The target is large ribosomal subunit protein uL23 from Thiobacillus denitrificans.

Target sequence: MGAISQERLLKVILAPVISEKSTRVADKLNQVVFRVLPDATKQEIGAAVASLFKVEVAGVQVLNVKGKVKRSGRVMGRRDSWKKAYVTLKPGQDIDFASGQ

Starting minibinder sequence: DELMEALIELWRLILKIAAKAGDDNEELIERARELLEIIMKNPKNSDALSELIKKLKKEEPSPKELIEMIKEFVEMAEEAAQ

Folding the sequences together gives this model.
């Protein structure tokens, strides 16, 4: 557990990123990809993944992604910027979204 | 403590279901984040949360079914809060 509150840890991880590319990375590099808050740090992201999935994290790489412009009625909304996080797990650890655990 | 552990379990279950939806999980995630905020604002919902978690484990709902379950929960919570 870090110094980061559990509420923050729940908010940091926004969604898993699932695609053919991210699936291939998970198989080969023991790496899982998440969408995270744009202000999330590597420390917060690592702590969140470790806490949520009870795994040991070997490393975190981040990439900032500009969000798409969205319309809400006649007002332009554009605060959907997000950060992509590549979380590398220690050997012997995994996060298997298909498993029943 | 127990509430936060339950919220973590709920979020983990939701993320697993969202992963099965693939790229088309945006609505589920939005509804789920609303649910988490509502529960955190009103801890009295802890028994209802436990029942929701049991249903998710037992029924293994599709992403669409989970969205509807979440919407029903949110509607009940909003009525109780008026």
């Amino acid at each position: 557990m870090g110094a980061i509150s559990q509420e923050r840890l729940l908010k940091v991880i926004l969604a898993p990123v699932i695609s053919e590319k991210s699936t291939r990375v998970a198989d080969k590099l023991n790496q899982v990809v998440f969408r995270v808050l744009p202000d999330a740090t590597k420390q917060e992201i690592g702590a969140a993944v470790a806490s949520l999935f009870k795994v040991e994290v070997a490393g975190v790489q981040v990439l900032n992604v500009k969000g798409k412009v969205k319309r809400s009625g006649r007002v332009m909304g554009r605060r959907d910027s997000w950060k992509k996080a590549y979380v590398t797990l220690k050997p012997g650890q995994d996060i298997d979204f298909a498993s029943g655990q | 403590d127990e509430l936060m552990e339950a919220l973590i379990e709920l979020w983990r279950l939701i993320l697993k279901i969202a992963a099965k939806a693939g790229d088309d999980n945006e609505e589920l995630i939005e509804r789920a984040r609303e649910l988490l905020e509502i529960i955190m604002k009103n801890p009295k919902n802890s028994d209802a949360l436990s029942e929701l978690i049991k249903k998710l484990k037992k029924e293994e709902p599709s992403p669409k079914e989970l969205i509807e379950m979440i919407k029903e929960f949110v509607e009940m919570a909003e009525e109780a809060a008026q």

Every structure and binding effect described here comes from computational prediction rather than measurement.

## Round 1: Position 25

The first mutation is Asn25Leu, in the binder's second helix, where the asparagine only grazes target Pro16. Predicted binding is essentially unchanged, so the starting design remains the current lead.

The leucine brushes target Ala15 and Arg35, and binder Glu26 gains a salt bridge to that arginine. Binder Ile8, Ala19 and Ile29 lose some packing, which may cancel the gains.

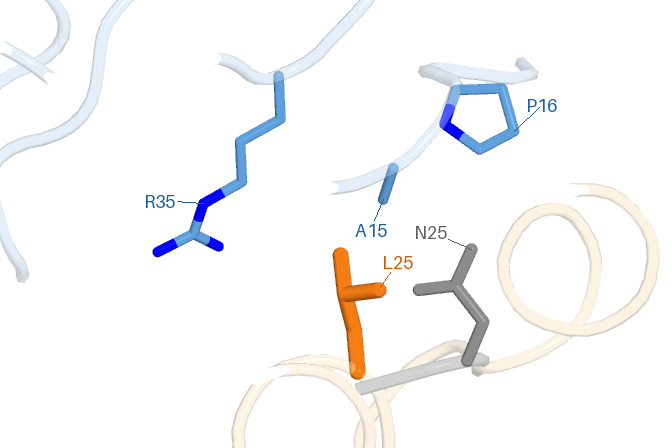
Asn25Leu near target Ala15, Pro16 and Arg35, with the old side chain gray, the new one orange and target residues blue. Throughout, dashed lines are the polar contacts of just the one model drawn; only those that persist from model to model count as bonds in the text.

## Round 2: Positions 7, 23, 26 and 29

Next is Leu7Gly + Asp23Ile + Glu26Trp + Ile29Val. Binder Leu7, Asp23 and Glu26 lightly touch target Leu10, Ile18 and Lys70, respectively, while Ile29 rests on target Ala15. Again predicted binding stays about level, and nothing is kept.

Trp26 spreads across target Ala15, Val17, Arg35 and Trp82, Ile23 settles against target Ile18, and Val29 holds the Ala15 contact. However, binder Ile8 leaves target Leu52 and binder Met40 leaves target Glu7, so contact seems to be traded between patches.

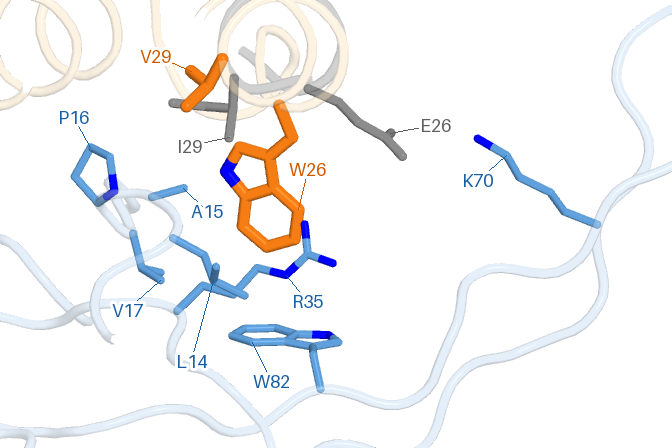
Glu26Trp and Ile29Val with target Ala15, Val17, Arg35, Lys70 and Trp82.

## Round 3: Positions 7, 23, 29 and 33

Leu7Val + Asp23Ile + Ile29Val + Arg33Ile changes three of the same sites, plus the helix 2 arginine that lies against target Leu14. Predicted binding is weaker, and the variant is dropped.

There is no reliable docked model to inspect. Ile23 and Val29 also appear in the neutral round 2 variant, which casts suspicion on Val7 or Ile33, although neither is tested alone.

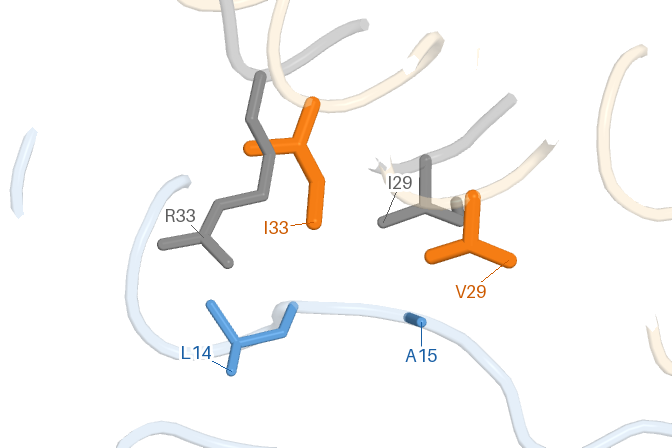
Arg33Ile and Ile29Val beside target Leu14 and Ala15.

## Round 4: Positions 15, 16, 22 and 33

In Leu15Tyr + Lys16Phe + Gly22Phe + Arg33Met, the original Leu15 skims target Ile13, Ala15, Pro16, Phe53 and Phe97. Binder Lys16 leans on target Phe97, loop residue Gly22 grazes target Ile18, and Arg33 meets target Leu14. This combination makes predicted binding much weaker and is discarded.

The binder's placement becomes uncertain. Three new aromatic rings may be more than this surface can accommodate, but no single mutation can be blamed.

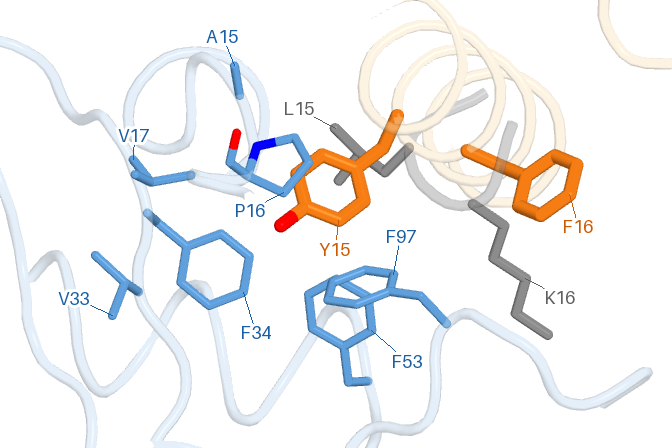
Leu15Tyr and Lys16Phe overlaid on the lead's pose, near target Pro16, Phe34, Phe53 and Phe97.

## Round 5: Positions 20 and 29

Lys20Arg + Ile29Leu alters a helix 1 lysine with no consistent target contact and the isoleucine on target Ala15. Predicted binding is stronger, making this the current lead.

Arg20 reaches loosely toward the target loop from Phe97 to Gly100, and Leu29 stays on Ala15. Binder Arg33 now hydrogen-bonds to the backbone of target Leu14, while binder Leu15 and Ala19 gain packing against target Phe53 and Pro16. The helices may be seating more closely, though this round cannot divide the credit.

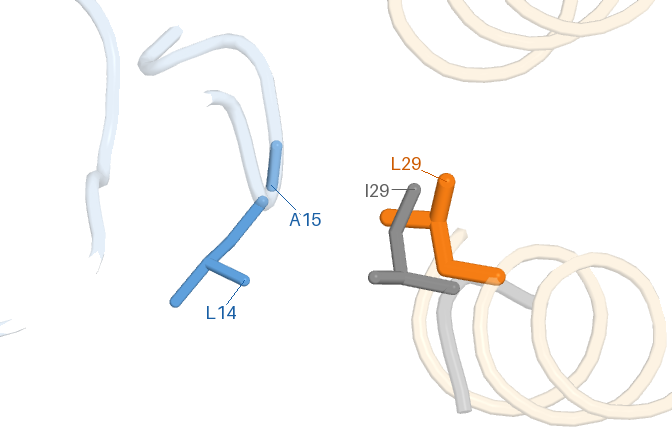
Ile29Leu next to target Leu14 and Ala15.

## Round 6: Positions 16, 19, 40 and 60

The mutations are Lys16Arg + Ala19Leu + Met40Asp + Glu60Met. In the lead, Lys16 contacts target Phe97, Ala19 nestles against target Pro16, Ile18 and Phe97, Met40 meets target Glu7, and Glu60 meets target Gly100. The result is far weaker predicted binding, so the lead stands.

No dependable pose emerges. Leucine may overfill the space that suits Ala19, and Asp40 would put a negative charge beside target Glu7.

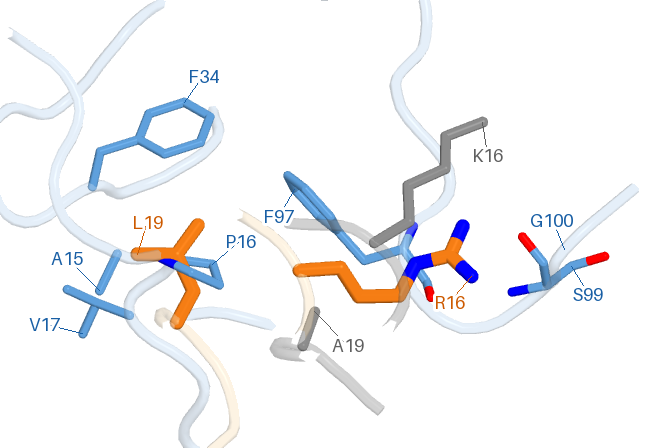
Lys16Arg and Ala19Leu superimposed on the lead's pose, with target Pro16, Phe97, Ser99 and Gly100.

## Round 7: Position 8

Ile8Phe changes a helix 1 residue that sits against target Gln6, Leu10 and Leu52. Predicted binding comes out stronger, and Phe8 joins the current lead.

The ring keeps those partners and adds target Leu9 and Ser51. Binder Leu36 and Met40 also close in on target Leu10, although binder Glu60 loses target Gly100. Phenylalanine probably fills this leucine-rich patch between target helices more completely than isoleucine does.

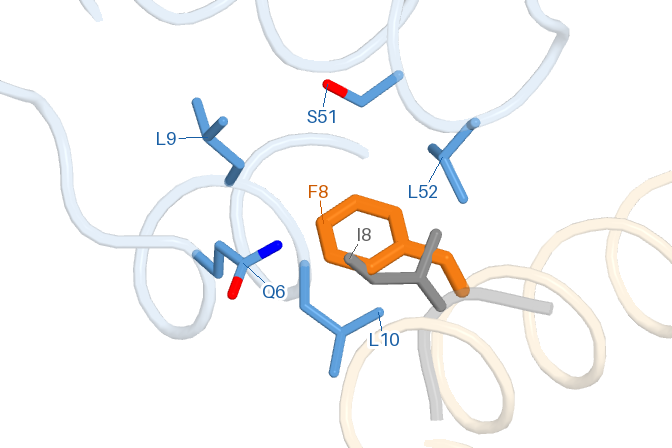
Ile8Phe among target Gln6, Leu9, Leu10, Ser51 and Leu52.

## Round 8: Position 29

Leu29Ile restores the original residue at the contact with target Ala15. With it, predicted binding is weaker, so leucine stays.

Isoleucine still touches Ala15, but binder Arg33 shifts its backbone hydrogen bond from target Leu14 to target Lys11. Branching nearer the backbone may alter how helix 2 sits. This suggests that Leu29 contributes to the round 5 gain.

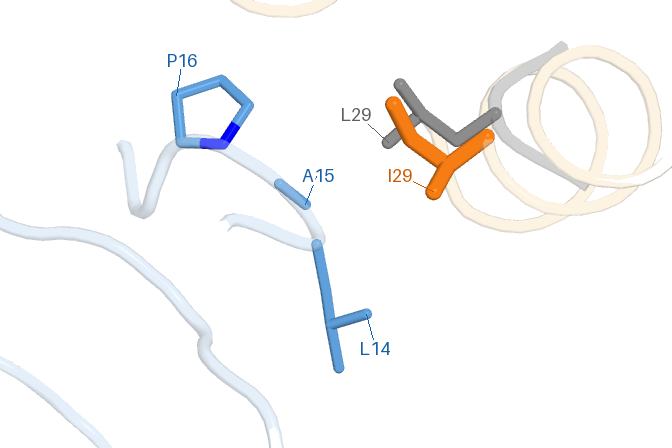
Leu29Ile alongside target Leu14, Ala15 and Pro16.

## Round 9: Positions 12 and 37

Arg12Ile + Glu37Gln removes two binder charges. Arg12 lies across target Leu52 and Phe53, and Glu37 forms a salt bridge with target Lys11. Predicted binding weakens, and the pair is set aside.

Ile12 retains both hydrophobic partners, whereas Gln37 only brushes the lysine. Binder Leu15 and Ala18 also lose packing with target Phe53 and Pro16. The missing salt bridge is a plausible cause, but Ile12 could share the blame.

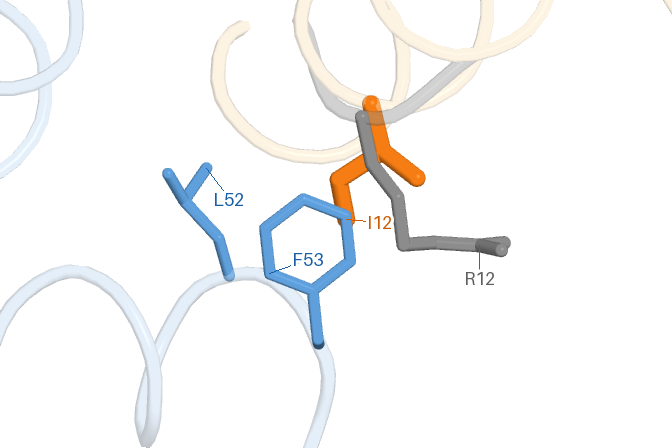
Arg12Ile against target Leu52 and Phe53.

## Round 10: Positions 8, 15, 20 and 37

Phe8Tyr + Leu15Ile + Arg20Gln + Glu37Arg changes the ring in the target's leucine patch and the binder residues meeting target Phe53, Ala98 and Lys11, respectively. Predicted binding is much weaker, and none is carried forward.

The complex cannot be modelled with confidence. Arg37 would face a like charge in target Lys11, and the Tyr8 hydroxyl might be buried without a partner.

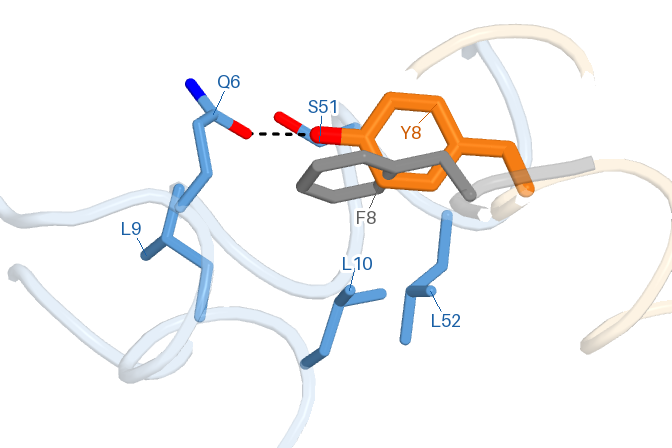
Phe8Tyr with target Gln6, Leu9, Leu10, Ser51 and Leu52.

## Round 11: Position 37

Glu37Ile replaces only the binder's salt-bridge partner for target Lys11. This gives weaker predicted binding, and the glutamate is retained.

Isoleucine lies against the lysine but cannot pair with its charge. Binder Trp11 loses a hydrogen bond to the backbone of target Leu10, and binder Phe8 and Leu15 lose some packing. Together with rounds 9 and 10, this points to the value of an acid here.

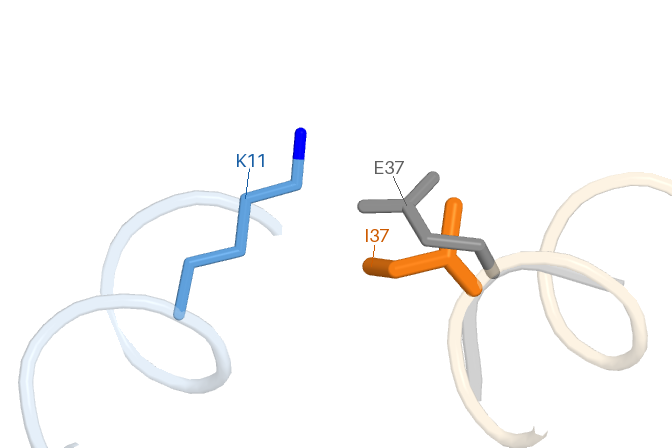
Glu37Ile beside target Lys11.

## Round 12: Positions 1, 12, 25 and 45

Next comes Asp1Ser + Arg12Lys + Asn25Met + Asn45Leu. Binder Asp1 grazes target Gln6, Arg12 covers target Leu52 and Phe53, and neither asparagine has a lasting target contact. Predicted binding is stronger, and all four enter the current lead.

The Ser1 backbone hydrogen-bonds to target Gln6, Lys12 keeps the arginine's partners, and Met25 rests on target Pro16. Leu45 makes no steady contact. The backbone of binder Lys57 also gains a hydrogen bond to target Gln101. These additions may outweigh lost packing at binder Leu15 and Ala18 and a close approach between binder Arg33 and target Arg35, but individual contributions are unresolved.

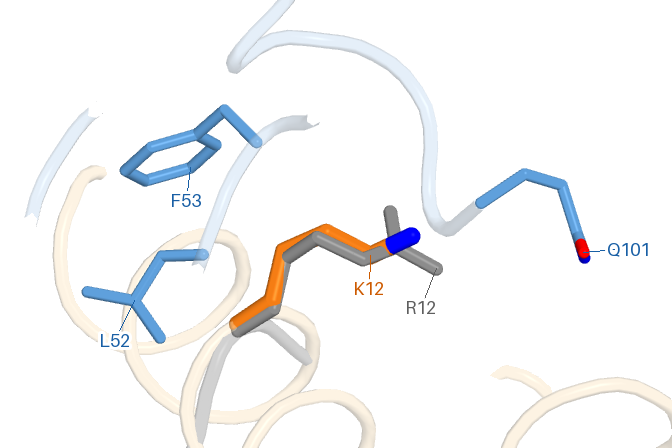
Arg12Lys near target Leu52, Phe53 and Gln101.

## Round 13: Position 15

Leu15Phe enlarges a helix 1 residue that now sits against target Ile13. Predicted binding turns out weaker, so Leu15 remains.

The ring touches target Ile13, Ala15, Pro16, Phe34, Phe53 and Phe97. Yet binder Trp11 and Lys16 lose hydrogen bonds to the backbones of target Ile13 and Asp96, and binder Leu13 leaves target Gln101. The extra bulk probably displaces its neighbours, showing how a side chain can gain contacts at the whole interface's expense.

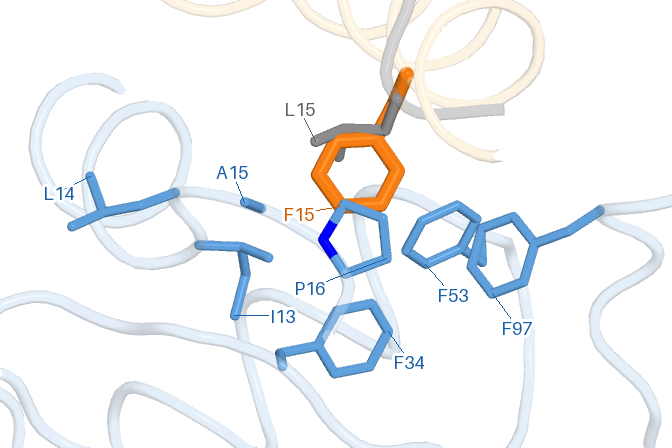
Leu15Phe among target Ile13, Ala15, Pro16, Phe34, Phe53 and Phe97.

## Round 14: Positions 13 and 16

In Leu13Tyr + Lys16Gln, both original residues contact target Gln101. Lys16 also lies on target Phe97 and hydrogen-bonds to the backbones of target Asp96 and Gln101. The pair yields weaker predicted binding and is not kept.

Tyr13 finds no stable partner, Gln16 keeps only Phe97, and binder Lys57 loses its bond to Gln101. Packing regained by binder Leu15 and Ala18 apparently cannot make up for releasing the target's tail.

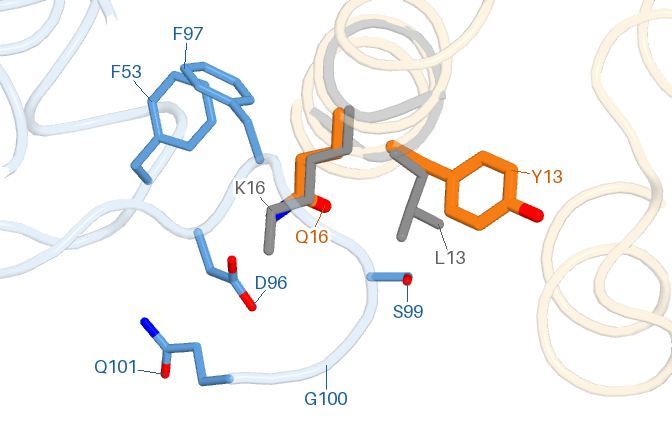
Lys16Gln and Leu13Tyr near target Asp96, Phe97 and Gln101.

## Round 15: Positions 7, 8, 29 and 57

Leu7Ile + Phe8Gln + Leu29Glu + Lys57Glu affects Leu7 on target Leu10, Phe8 in the leucine patch, Leu29 on target Ala15, and Lys57, whose backbone bonds to target Gln101. Predicted binding becomes far weaker, leaving the lead in place.

The model offers no trustworthy arrangement. Putting polar groups at two hydrophobic contacts, positions 8 and 29, is a likely cause.

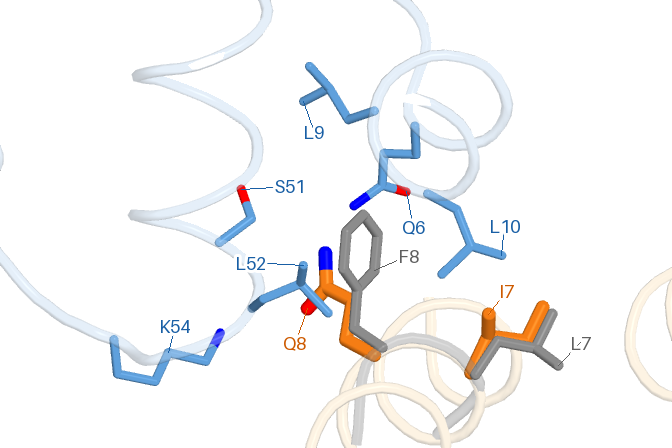
Phe8Gln and Leu7Ile mapped onto the lead's pose, near target Leu9, Leu10 and Leu52.

## Round 16: Position 29

Leu29Lys puts a positive charge at the contact with target Ala15. This alone makes predicted binding much weaker, and it is rejected.

With no reliable pose, the reason is an inference: lysine would bring a charge that is costly to bury onto a nonpolar spot, close to target Arg35.

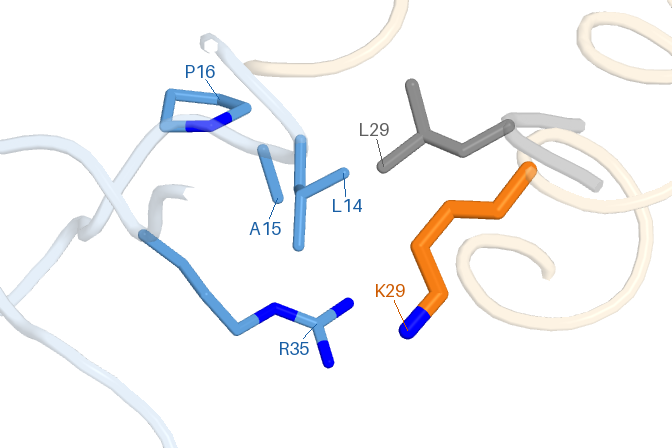
Leu29Lys overlaid on the lead's pose, with target Leu14, Ala15, Pro16 and Arg35.

## Round 17: Position 44

Lys44Gln changes a helix 3 residue with no regular target contact. Predicted binding is about the same, and the lead keeps its lysine.

Glutamine also stays clear of the target, which fits the outcome. The bond from binder Lys57 to target Gln101 disappears, suggesting that it matters little by itself.

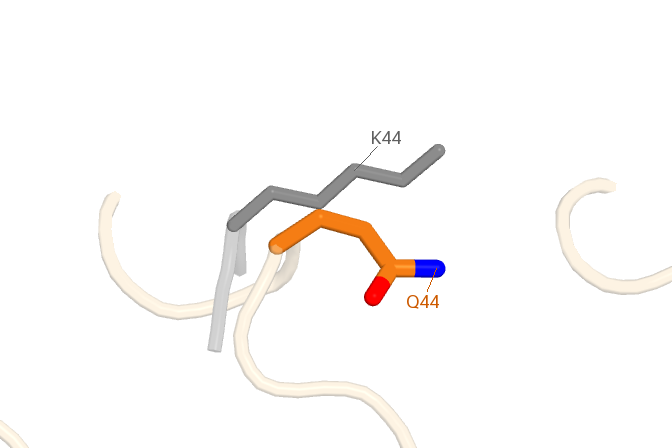
Lys44Gln, with no target residue close enough to draw.

## Round 18: Position 15

Leu15Ser shrinks the side chain that meets target Ile13. Much weaker predicted binding follows, so the leucine stays.

The binder no longer docks convincingly. A small polar serine probably leaves the hydrophobic surface unfilled. Given round 13, this site seems to need both nonpolar character and the appropriate size.

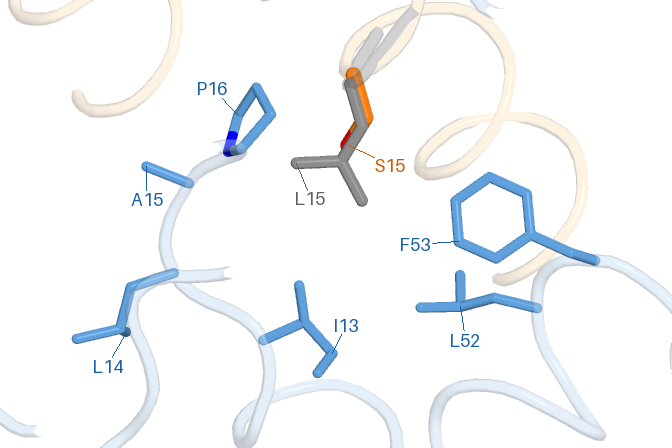
Leu15Ser superimposed on the lead's pose, near target Ile13, Pro16, Leu52 and Phe53.

## The resulting design

The best design overall is the round 12 lead, carrying Asp1Ser + Ile8Phe + Arg12Lys + Lys20Arg + Asn25Met + Ile29Leu + Asn45Leu. Its predicted binding is far stronger than the starting design's, and its interface is modelled with confidence.

Final sequence: SELMEALFELWKLILKIAARAGDDMEELLERARELLEIIMKNPKLSDALSELIKKLKKEEPSPKELIEMIKEFVEMAEEAAQ

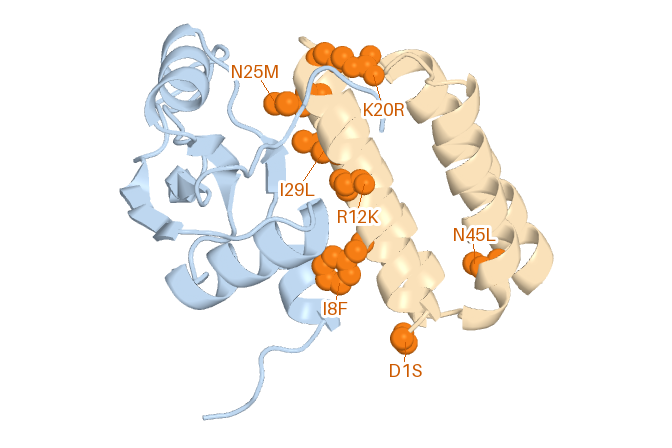
The final complex, with the target pale blue, the binder pale orange and side chains that differ from the start as orange spheres.

## What this target wants

The predictions favor well-fitted hydrophobic side chains on the binder's first two helices. Phenylalanine at position 8 suits the patch around target Leu9, Leu10 and Leu52, with binder Trp11, Leu36 and Met40 also covering Leu10. Leucine is preferred at position 15, against target Ile13, and at position 29, against target Ala15. Binder Ala19 and Met25 cover target Pro16, and Lys12 lies across target Leu52 and Phe53, though their individual contributions are untested.

Among polar contacts, the clearest preference is for Glu37 opposite target Lys11. Binder Lys16 and Arg33 hydrogen-bond to the target backbone and look worth keeping, although they are only changed alongside other residues.

The predictions argue against a larger ring or a small polar residue at position 15, a charge or isoleucine at position 29, and losing the acid at position 37. Extra contacts seem to help only when the neighbouring packing and hydrogen bonds largely survive.